Side-chain choices in an antibody against a Bacteroidota sorting domain protein

The target was a secretion system C-terminal sorting domain-containing protein from Bacteroidota: MIKKLLCVMLFLLSYGWTEAQQIATTTDNPLPLEEQLSFYPNPAKEEVQLTNTTGDLVECTVFNILGDKVVSKSLASVQTDLSLEHVPSGVYIVAFYYKGQTITERLIKE

The starting binder was an antibody Fv: VH: EVQLVESGAEVKKPGSSVKVSCMASGGFFNSYVFSWVRQAPGQGLEWMGGILLILDKINYAQKFQGRVTITADASTSTVYMELSSLRSEDTAVYYCARANPFAPPGEPRNGMDVWGQGTTVTVSS VL: QSALTQPASLSGSPGQSITISCSGSSSYFGDGYKISWYQQHPGKAPKLIIYDVSNRPSGVSDRLSGSKSGTTASLTISGLQAEDEADYYCSSSRFGLKIVFGGGTKLTVL

Predicted starting complex, target first:
Amino acid sequence: MIKKLLCVMLFLLSYGWTEAQQIATTTDNPLPLEEQLSFYPNPAKEEVQLTNTTGDLVECTVFNILGDKVVSKSLASVQTDLSLEHVPSGVYIVAFYYKGQTITERLIKE
Amino acid sequence: EVQLVESGAEVKKPGSSVKVSCMASGGFFNSYVFSWVRQAPGQGLEWMGGILLILDKINYAQKFQGRVTITADASTSTVYMELSSLRSEDTAVYYCARANPFAPPGEPRNGMDVWGQGTTVTVSS
Amino acid sequence: QSALTQPASLSGSPGQSITISCSGSSSYFGDGYKISWYQQHPGKAPKLIIYDVSNRPSGVSDRLSGSKSGTTASLTISGLQAEDEADYYCSSSRFGLKIVFGGGTKLTVL
């Protein structure tokens, strides 16, 4: 009984961990959208993982620097894989569409 | 709701400079092209230049190259246009306008879909 | 001297259709260039009415339509109404960063 209570207390005292603390404080100090909608790695080789921690469906489109659409993906999960296998090396713009806003970031494909 | 709010009217002497500001409300400022378009009394629209921060690109219309400077401050979501060596023919309304080159399907793309109210600049001696 | 040529003025009667032309050199109609149309009432900022040659923004009447053939773009207004009396500008844009305007057309509804 006491050991289980101690484990629960130690877990609660571990509020210093960024992921647990962010979950516990989201309603009081929500994360910037740039931290909720992201991708990794960058530069990328053949694949990126798209991250969506908003709790909502987010649409994503990748553009080349001429503004042509390269690929689109719906982000219904916290992590979504996106293949870049047939995407030429270069600079791209990743656009996330959320709450009437267009949120962009540069993607470098090797 | 996206809005563009420009600075107030200006009266300037020939040979001086004017700097007009345009504050964009809401959203991710660096994702959009912000353009400056002027209109002299009774005349048509004239594109002066534009800026897109995500690509670090600024373009000026040939007519204004060397006299116009466009800058932006992402921390305040504000775009500036400075026109130097003013002449009487620079008397006009100066608009800022926004375009989204990365807009989703069904929304305006590359067209200037949001405009400021316009800033009247009068150049007189 | 405008990079795109429009008629300076046009007139029509209520209920008629009218077409405003916009023509220029091939360099404004090439790959990557997009045609837009703007409506401007006296004392007001321009309003985007057509983008990407033929698309209407939300809230723009389906009486307005756009098209392009060769180096000429056209705006057609069907069922002409008094509120259509305005100045109309075409533009050509590459990625929103290289923009030219037509000289404008004053449309009068008689």
């Amino acid at each position: 009984m006491i050991k289980k209570l101690l484990c629960v207390m130690l877990f609660l005292l571990s509020y210093g961990w960024t992921e647990a603390q962010q979950i516990a404080t989201t309603t009081d100090n929500p994360l910037p959208l740039e931290e909720q909608l992201s991708f990794y790695p960058n530069p990328a080789k053949e694949e990126v993982q798209l991250t969506n921690t908003t709790g909502d469906l987010v649409e994503c489109t990748v553009f080349n620097i001429l503004g042509d659409k390269v690929v689109s993906k719906s982000l219904a999960s916290v992590q979504t894989d996106l293949s870049l296998e047939h995407v030429p090396s270069g600079v791209y713009i990743v656009a996330f569409y959320y709450k009437g806003q267009t949120i962009t970031e540069r993607l470098i494909k090797e | 709701e996206v809005q563009l709010v420009e600075s107030g009217a200006e009266v300037k002497k020939p040979g001086s400079s004017v700097k007009v500001s345009c504050m964009a409300s809401g959203g991710f400022f660096n994702s959009y092209v912000f353009s400056w378009v002027r209109q002299a009394p009774g005349q048509g629209l004239e594109w002066m230049g534009g800026i897109l921060l995500i690509l670090d690109k600024i373009n000026y219309a040939q007519k204004f190259q060397g006299r116009v400077t466009i800058t932006a401050d992402a921390s305040t979501s504000t775009v500036y246009m400075e026109l130097s060596s003013l002449r009487s023919e620079d008397t006009a309304v100066y608009y800022c306008a926004r375009a989204n080159p990365f807009a989703p399907p069904g929304e305006p793309r590359n067209g200037m879909d949001v405009w400021g109210q316009g800033t009247t600049v009068t150049v007189s001696s | 001297q405008s990079a795109l040529t429009q008629p300076a003025s046009l007139s029509g009667s209520p209920g008629q259709s009218i077409t405003i032309s916009c023509s220029g050199s091939s360099s404004y109609f090439g790959d990557g260039y997009k045609i837009s149309w703007y409506q401007q009432h006296p004392g007001k900022a321009p309003k985007l009415i057509i983008y990407d040659v033929s698309n209407r923004p939300s809230g723009v009447s389906d009486r307005l339509s756009g098209s392009k053939s060769g180096t000429t773009a056209s705006l057609t207004i069907s069922g002409l109404q008094a509120e259509d009396e305005a100045d109309y500008y075409c533009s050509s844009s590459r990625f929103g960063l290289k923009i030219v305007f037509g000289g404008g057309t004053k449309l009068t509804v008689l």

The site comprised strand residues (including F63, I93, Y97 and Q101 to R106), the I65 to K69 loop, and helical L33 and E34. Binder residues are marked VH or VL and numbered sequentially along each chain; unmarked residues belong to the target. All structures and binding effects were computed, and none was tested experimentally. Each mutant was made from, and compared with, the best design so far, the incumbent.

1. VH F28→L changed a CDR-H1 ring that lay against L33, E34, Q101 and I103. Predicted binding was weaker, and the starting design remained the incumbent. The mutant could not be placed confidently on the target. Leucine may have been too small to span this patch.

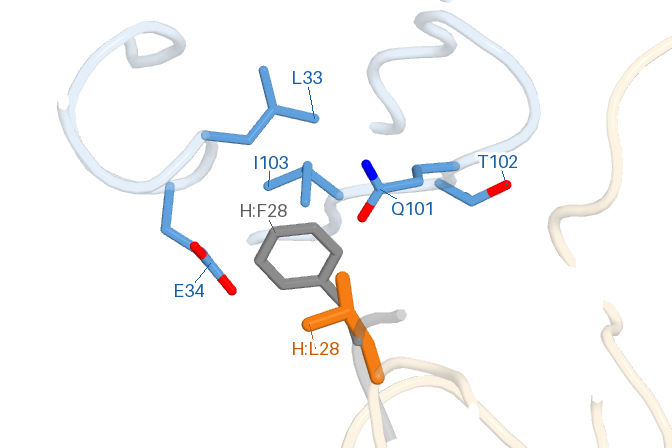
VH F28→L near target L33, E34, Q101 and I103, with the old side chain gray, the new one orange and target residues blue. Each close-up shows one of several predicted models, with close polar atoms joined by dashes; the description keeps to bonds found in a majority of the models.

2. VH F28→W revisited that ring, together with VL F95→D in CDR-L3, where phenylalanine rested on L66 and G67. Predicted binding was much stronger, and the pair became the incumbent. VH W28 packed against E34, T102 and I103, while VL D95 made no persistent contact in this model. The broader ring may have covered the patch better, but neither substitution could be credited separately.

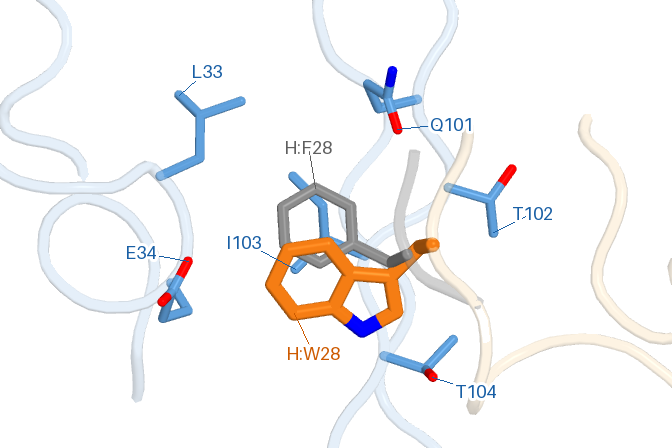
VH F28→W near target E34, T102 and I103.

3. VH R109→H replaced a CDR-H3 arginine that leaned on F63 and hydrogen-bonded to the G67 backbone. The substitution was predicted to improve binding and was carried forward. Histidine kept the hydrogen bond without the F63 packing. VH F102 exchanged contact with T104 for G67, and VL R94 gained a hydrogen bond to the L66 backbone. The shorter side chain perhaps let its neighbors settle against the target loop.

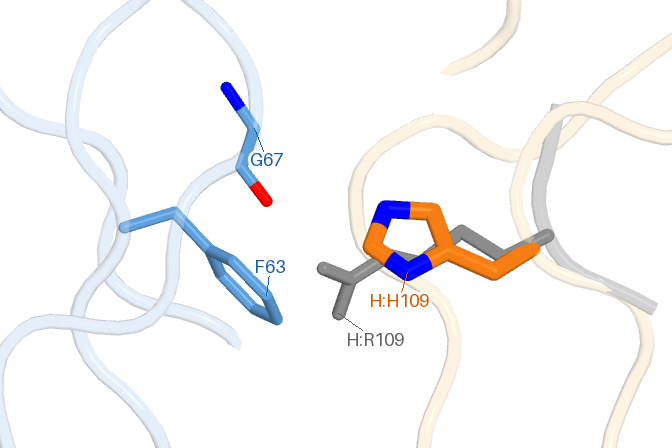
VH R109→H beside target F63 and G67.

4. VH Y32→K and VH P101→G altered two marginal contacts: the tyrosine grazed T102, and the proline brushed F63 and G67. The pair was computed to be highly unfavorable and was dropped. Lysine found no lasting partner, glycine only skimmed G67, and VL R94 lost its bond to the L66 backbone. Removing either the aromatic ring or the rigid proline could have loosened the binding loops.

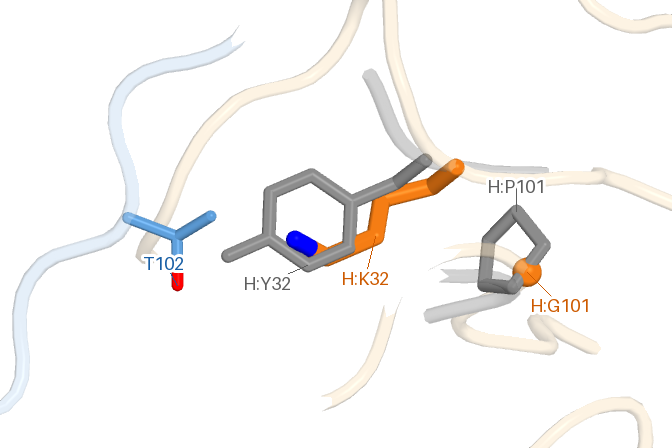
VH Y32→K and VH P101→G, shown with target T102.

5. VH S31→K lengthened a CDR-H1 residue that sat against T104 and hydrogen-bonded to it. Predicted binding was far weaker, so the incumbent stood. No reliable binding arrangement emerged. Serine can bond at close range to a strand, where a long, charged lysine probably lacked room.

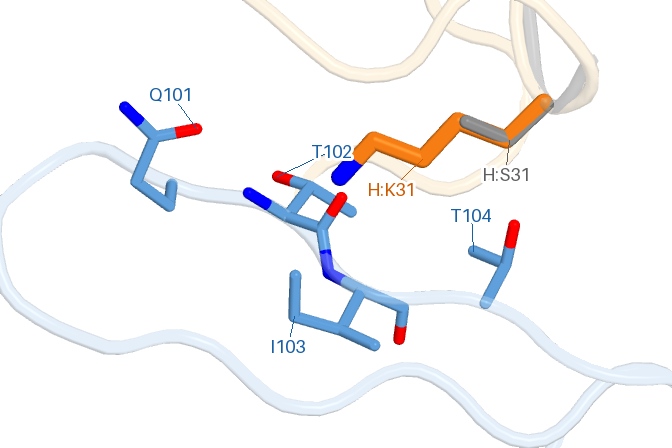
VH S31→K laid onto the earlier design's pose, beside target Q101 to T104.

6. VH Y32→F removed the hydroxyl from the ring near T102, and VH A103→V enlarged a residue in slight contact with F63 and Y97. Together they were predicted to impair binding severely and were discarded. The model gave no dependable complex. A lost polar interaction or crowding by the branched valine was plausible, but the two could not be distinguished.

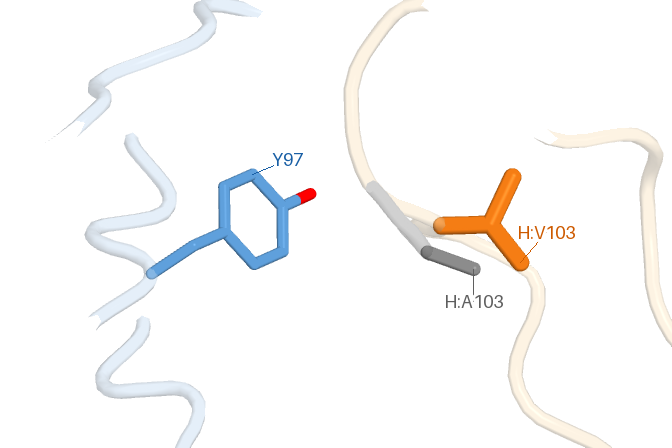
VH A103→V near target Y97.

7. VH F102→T replaced a ring that packed on F63, G67 and I93, at a position whose backbone bonded to Y97. Alongside it, VL R94→Y replaced an arginine that lay on L66, bonded to its backbone and formed a salt bridge with D68. The combination was predicted to be very harmful and was rejected. How it would sit on the target was uncertain. Threonine offers little hydrophobic surface and tyrosine cannot form the salt bridge, so either might have contributed.

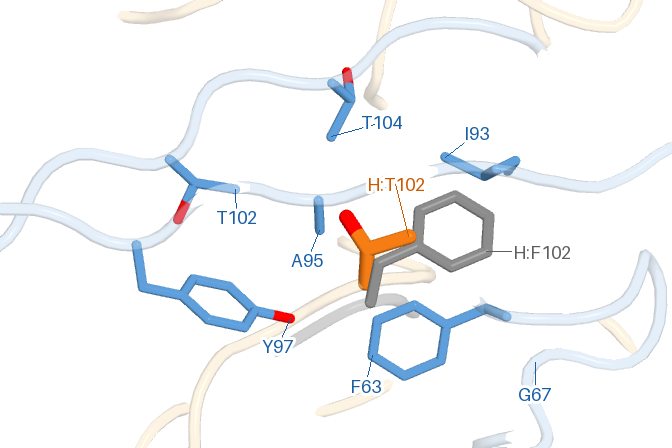
VH F102→T among target F63, G67, I93 and Y97.

8. VH Y32→R changed only the tyrosine that grazed T102. Predicted binding was much weaker, leaving the incumbent in place. The complex could not be modeled with confidence. So slight a contact did not explain the loss; tyrosine may instead have supported the antibody's own loops.

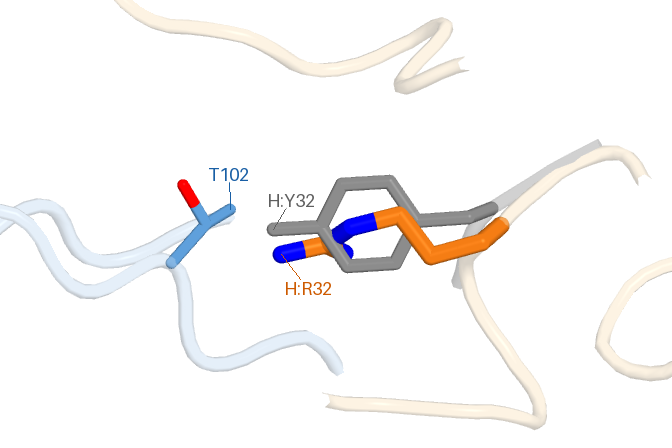
VH Y32→R near target T102.

9. VH P101→Y put a large ring where proline had brushed F63 and G67. This was computed to be strongly unfavorable and was not kept. Tyrosine hydrogen-bonded to the I65 backbone, but VH F102 lost G67, and VL R94 lost both its packing and its hydrogen bond with L66. As with the glycine mutant, removing proline may have disturbed a loop shape that positioned other residues.

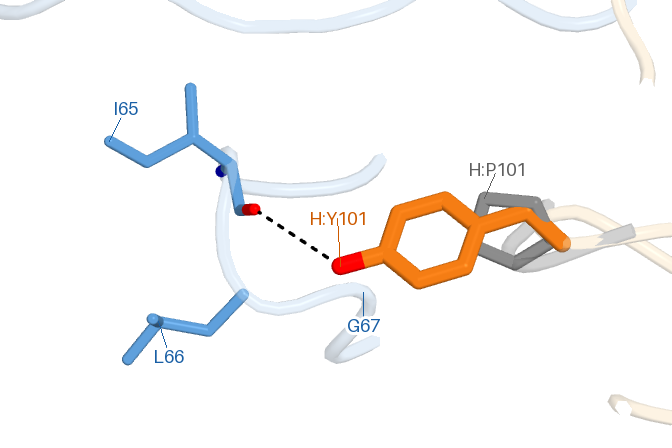
VH P101→Y beside target I65, L66 and G67.

10. VH I54→V trimmed a CDR-H2 side chain that contacted I93, T104, E105 and R106. The change was predicted to be helpful and gave a new incumbent. Valine still packed against I93, T104 and E105, and its backbone now hydrogen-bonded to R106. Losing one carbon probably allowed a closer approach while preserving hydrophobic contact.

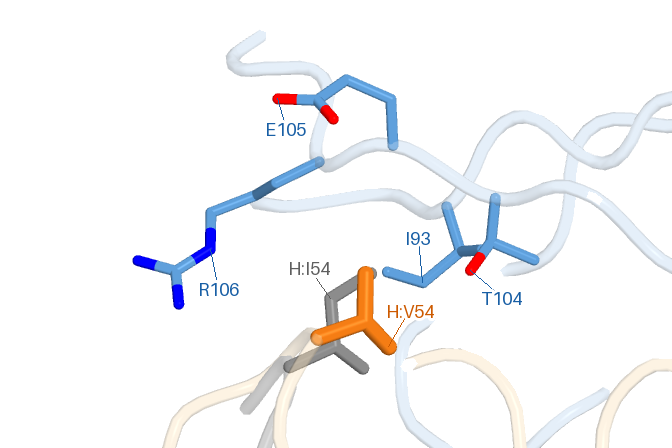
VH I54→V against target I93, T104, E105 and R106.

11. VH V54→N introduced a polar side chain where valine lay on I93, T104 and E105. It was predicted to impair binding, and valine stayed. Asparagine retained the backbone bond to R106 and added a hydrogen bond to T104, but gave up the packing. The new bond apparently did not repay the lost nonpolar contact.

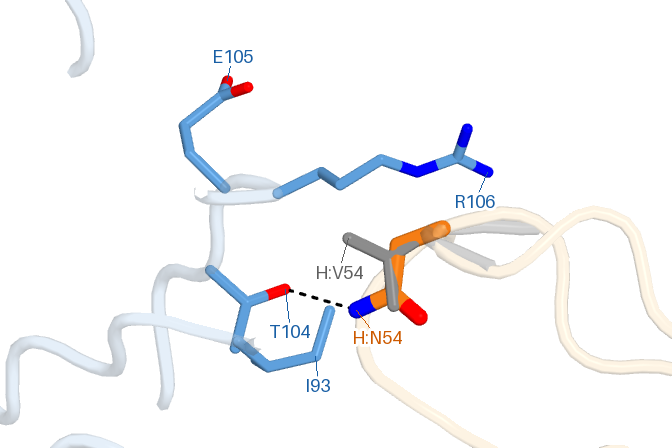
VH V54→N beside target I93, T104, E105 and R106.

12. VH F102→V substituted a smaller hydrophobic residue for the ring on F63, G67 and I93. Predicted binding was far weaker, and the incumbent was retained. Valine reached F63, I93 and A95 and kept the backbone bond to Y97, but missed G67. VH S31 also lost packing on T102, and VL R94 its bond to L66. Hydrophobicity without the ring's breadth seemed insufficient.

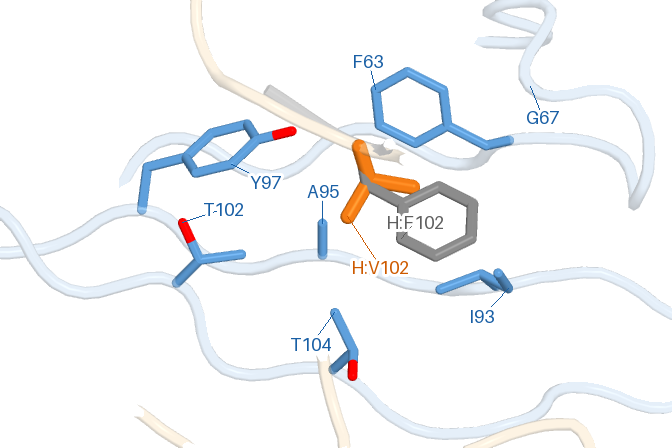
VH F102→V among target F63, G67, I93, A95 and Y97.

13. VH F102→E placed a charge at the same position, facing F63, G67 and I93. It was predicted to be very harmful and was set aside. No convincing bound structure was obtained. Glutamate lacked the ring, as threonine and valine had, and shielding its carboxylate from water on this nonpolar surface would probably be costly.

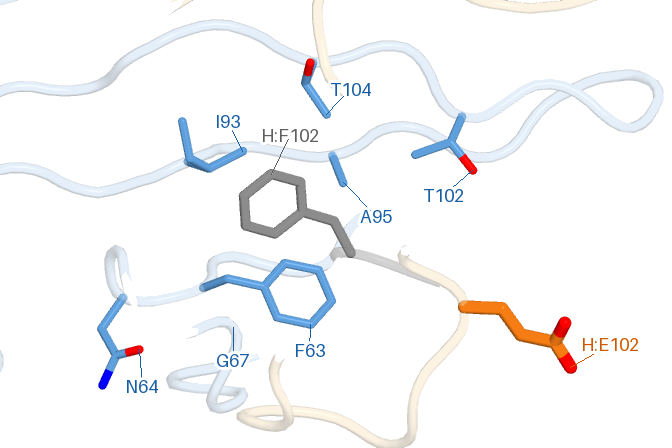
VH F102→E laid onto the earlier design's pose, near target F63, G67 and I93.

14. VL D95→G removed a side chain that, in the incumbent, now rested on L66. The substitution was computed to be unfavorable and was not adopted. Glycine made only glancing contact with L66. VH A103 gained a backbone bond to Y97, but VL R94 lost its L66 hydrogen bond and D68 salt bridge. Glycine's flexibility may have unsettled the adjacent arginine.

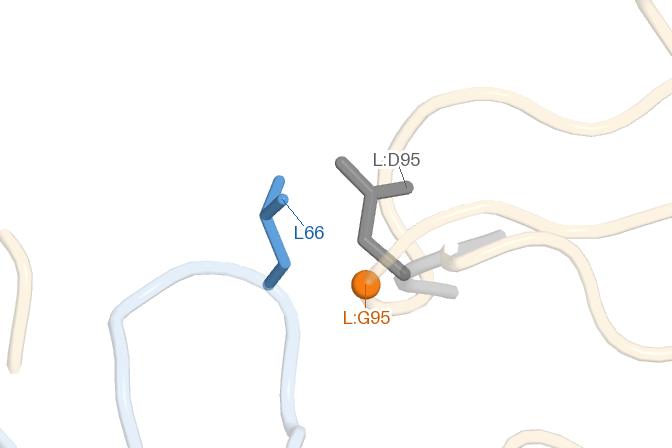
VL D95→G beside target L66.

The best design carried VH F28→W, VH I54→V, VH R109→H and VL F95→D. Its interface was modeled confidently, and its predicted binding was much stronger than at the start.

Final sequence: VH: EVQLVESGAEVKKPGSSVKVSCMASGGWFNSYVFSWVRQAPGQGLEWMGGILLVLDKINYAQKFQGRVTITADASTSTVYMELSSLRSEDTAVYYCARANPFAPPGEPHNGMDVWGQGTTVTVSS VL: QSALTQPASLSGSPGQSITISCSGSSSYFGDGYKISWYQQHPGKAPKLIIYDVSNRPSGVSDRLSGSKSGTTASLTISGLQAEDEADYYCSSSRDGLKIVFGGGTKLTVL

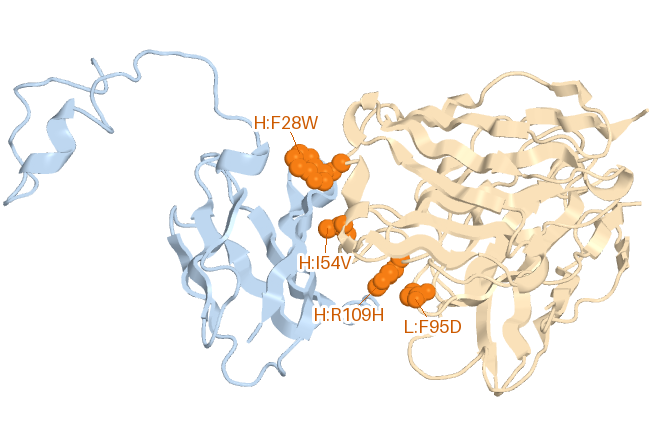
The final complex, with the target pale blue, the binder pale orange and side chains that differ from the start as orange spheres.

The predictions favored a broad aromatic at VH 102 over F63, G67 and I93, and a compact hydrophobic residue at VH 54 against I93, T104 and E105. They also favored an aromatic at VH 28 near E34 and I103, although tryptophan was tested only in a pair. Small, polar VH S31 suited the T102 to T104 strand, and histidine was preferred to arginine at VH 109. Along the target loop, the model paired VL R94 with L66 and D68, and rested VL D95 on L66. VH L55 on I65 and I93, VH D56 with R106, VH N100 with T102 and VH P104 on Y97 completed the interface but were never varied.

The predictions argued against shrinking the rings at VH 28 or VH 102, placing long cationic residues at VH 31 or VH 32, and using glycine at VL 95. They favored keeping VH Y32 and VH P101 despite their slight contacts, and avoiding new hydrogen bonds gained at the expense of existing packing.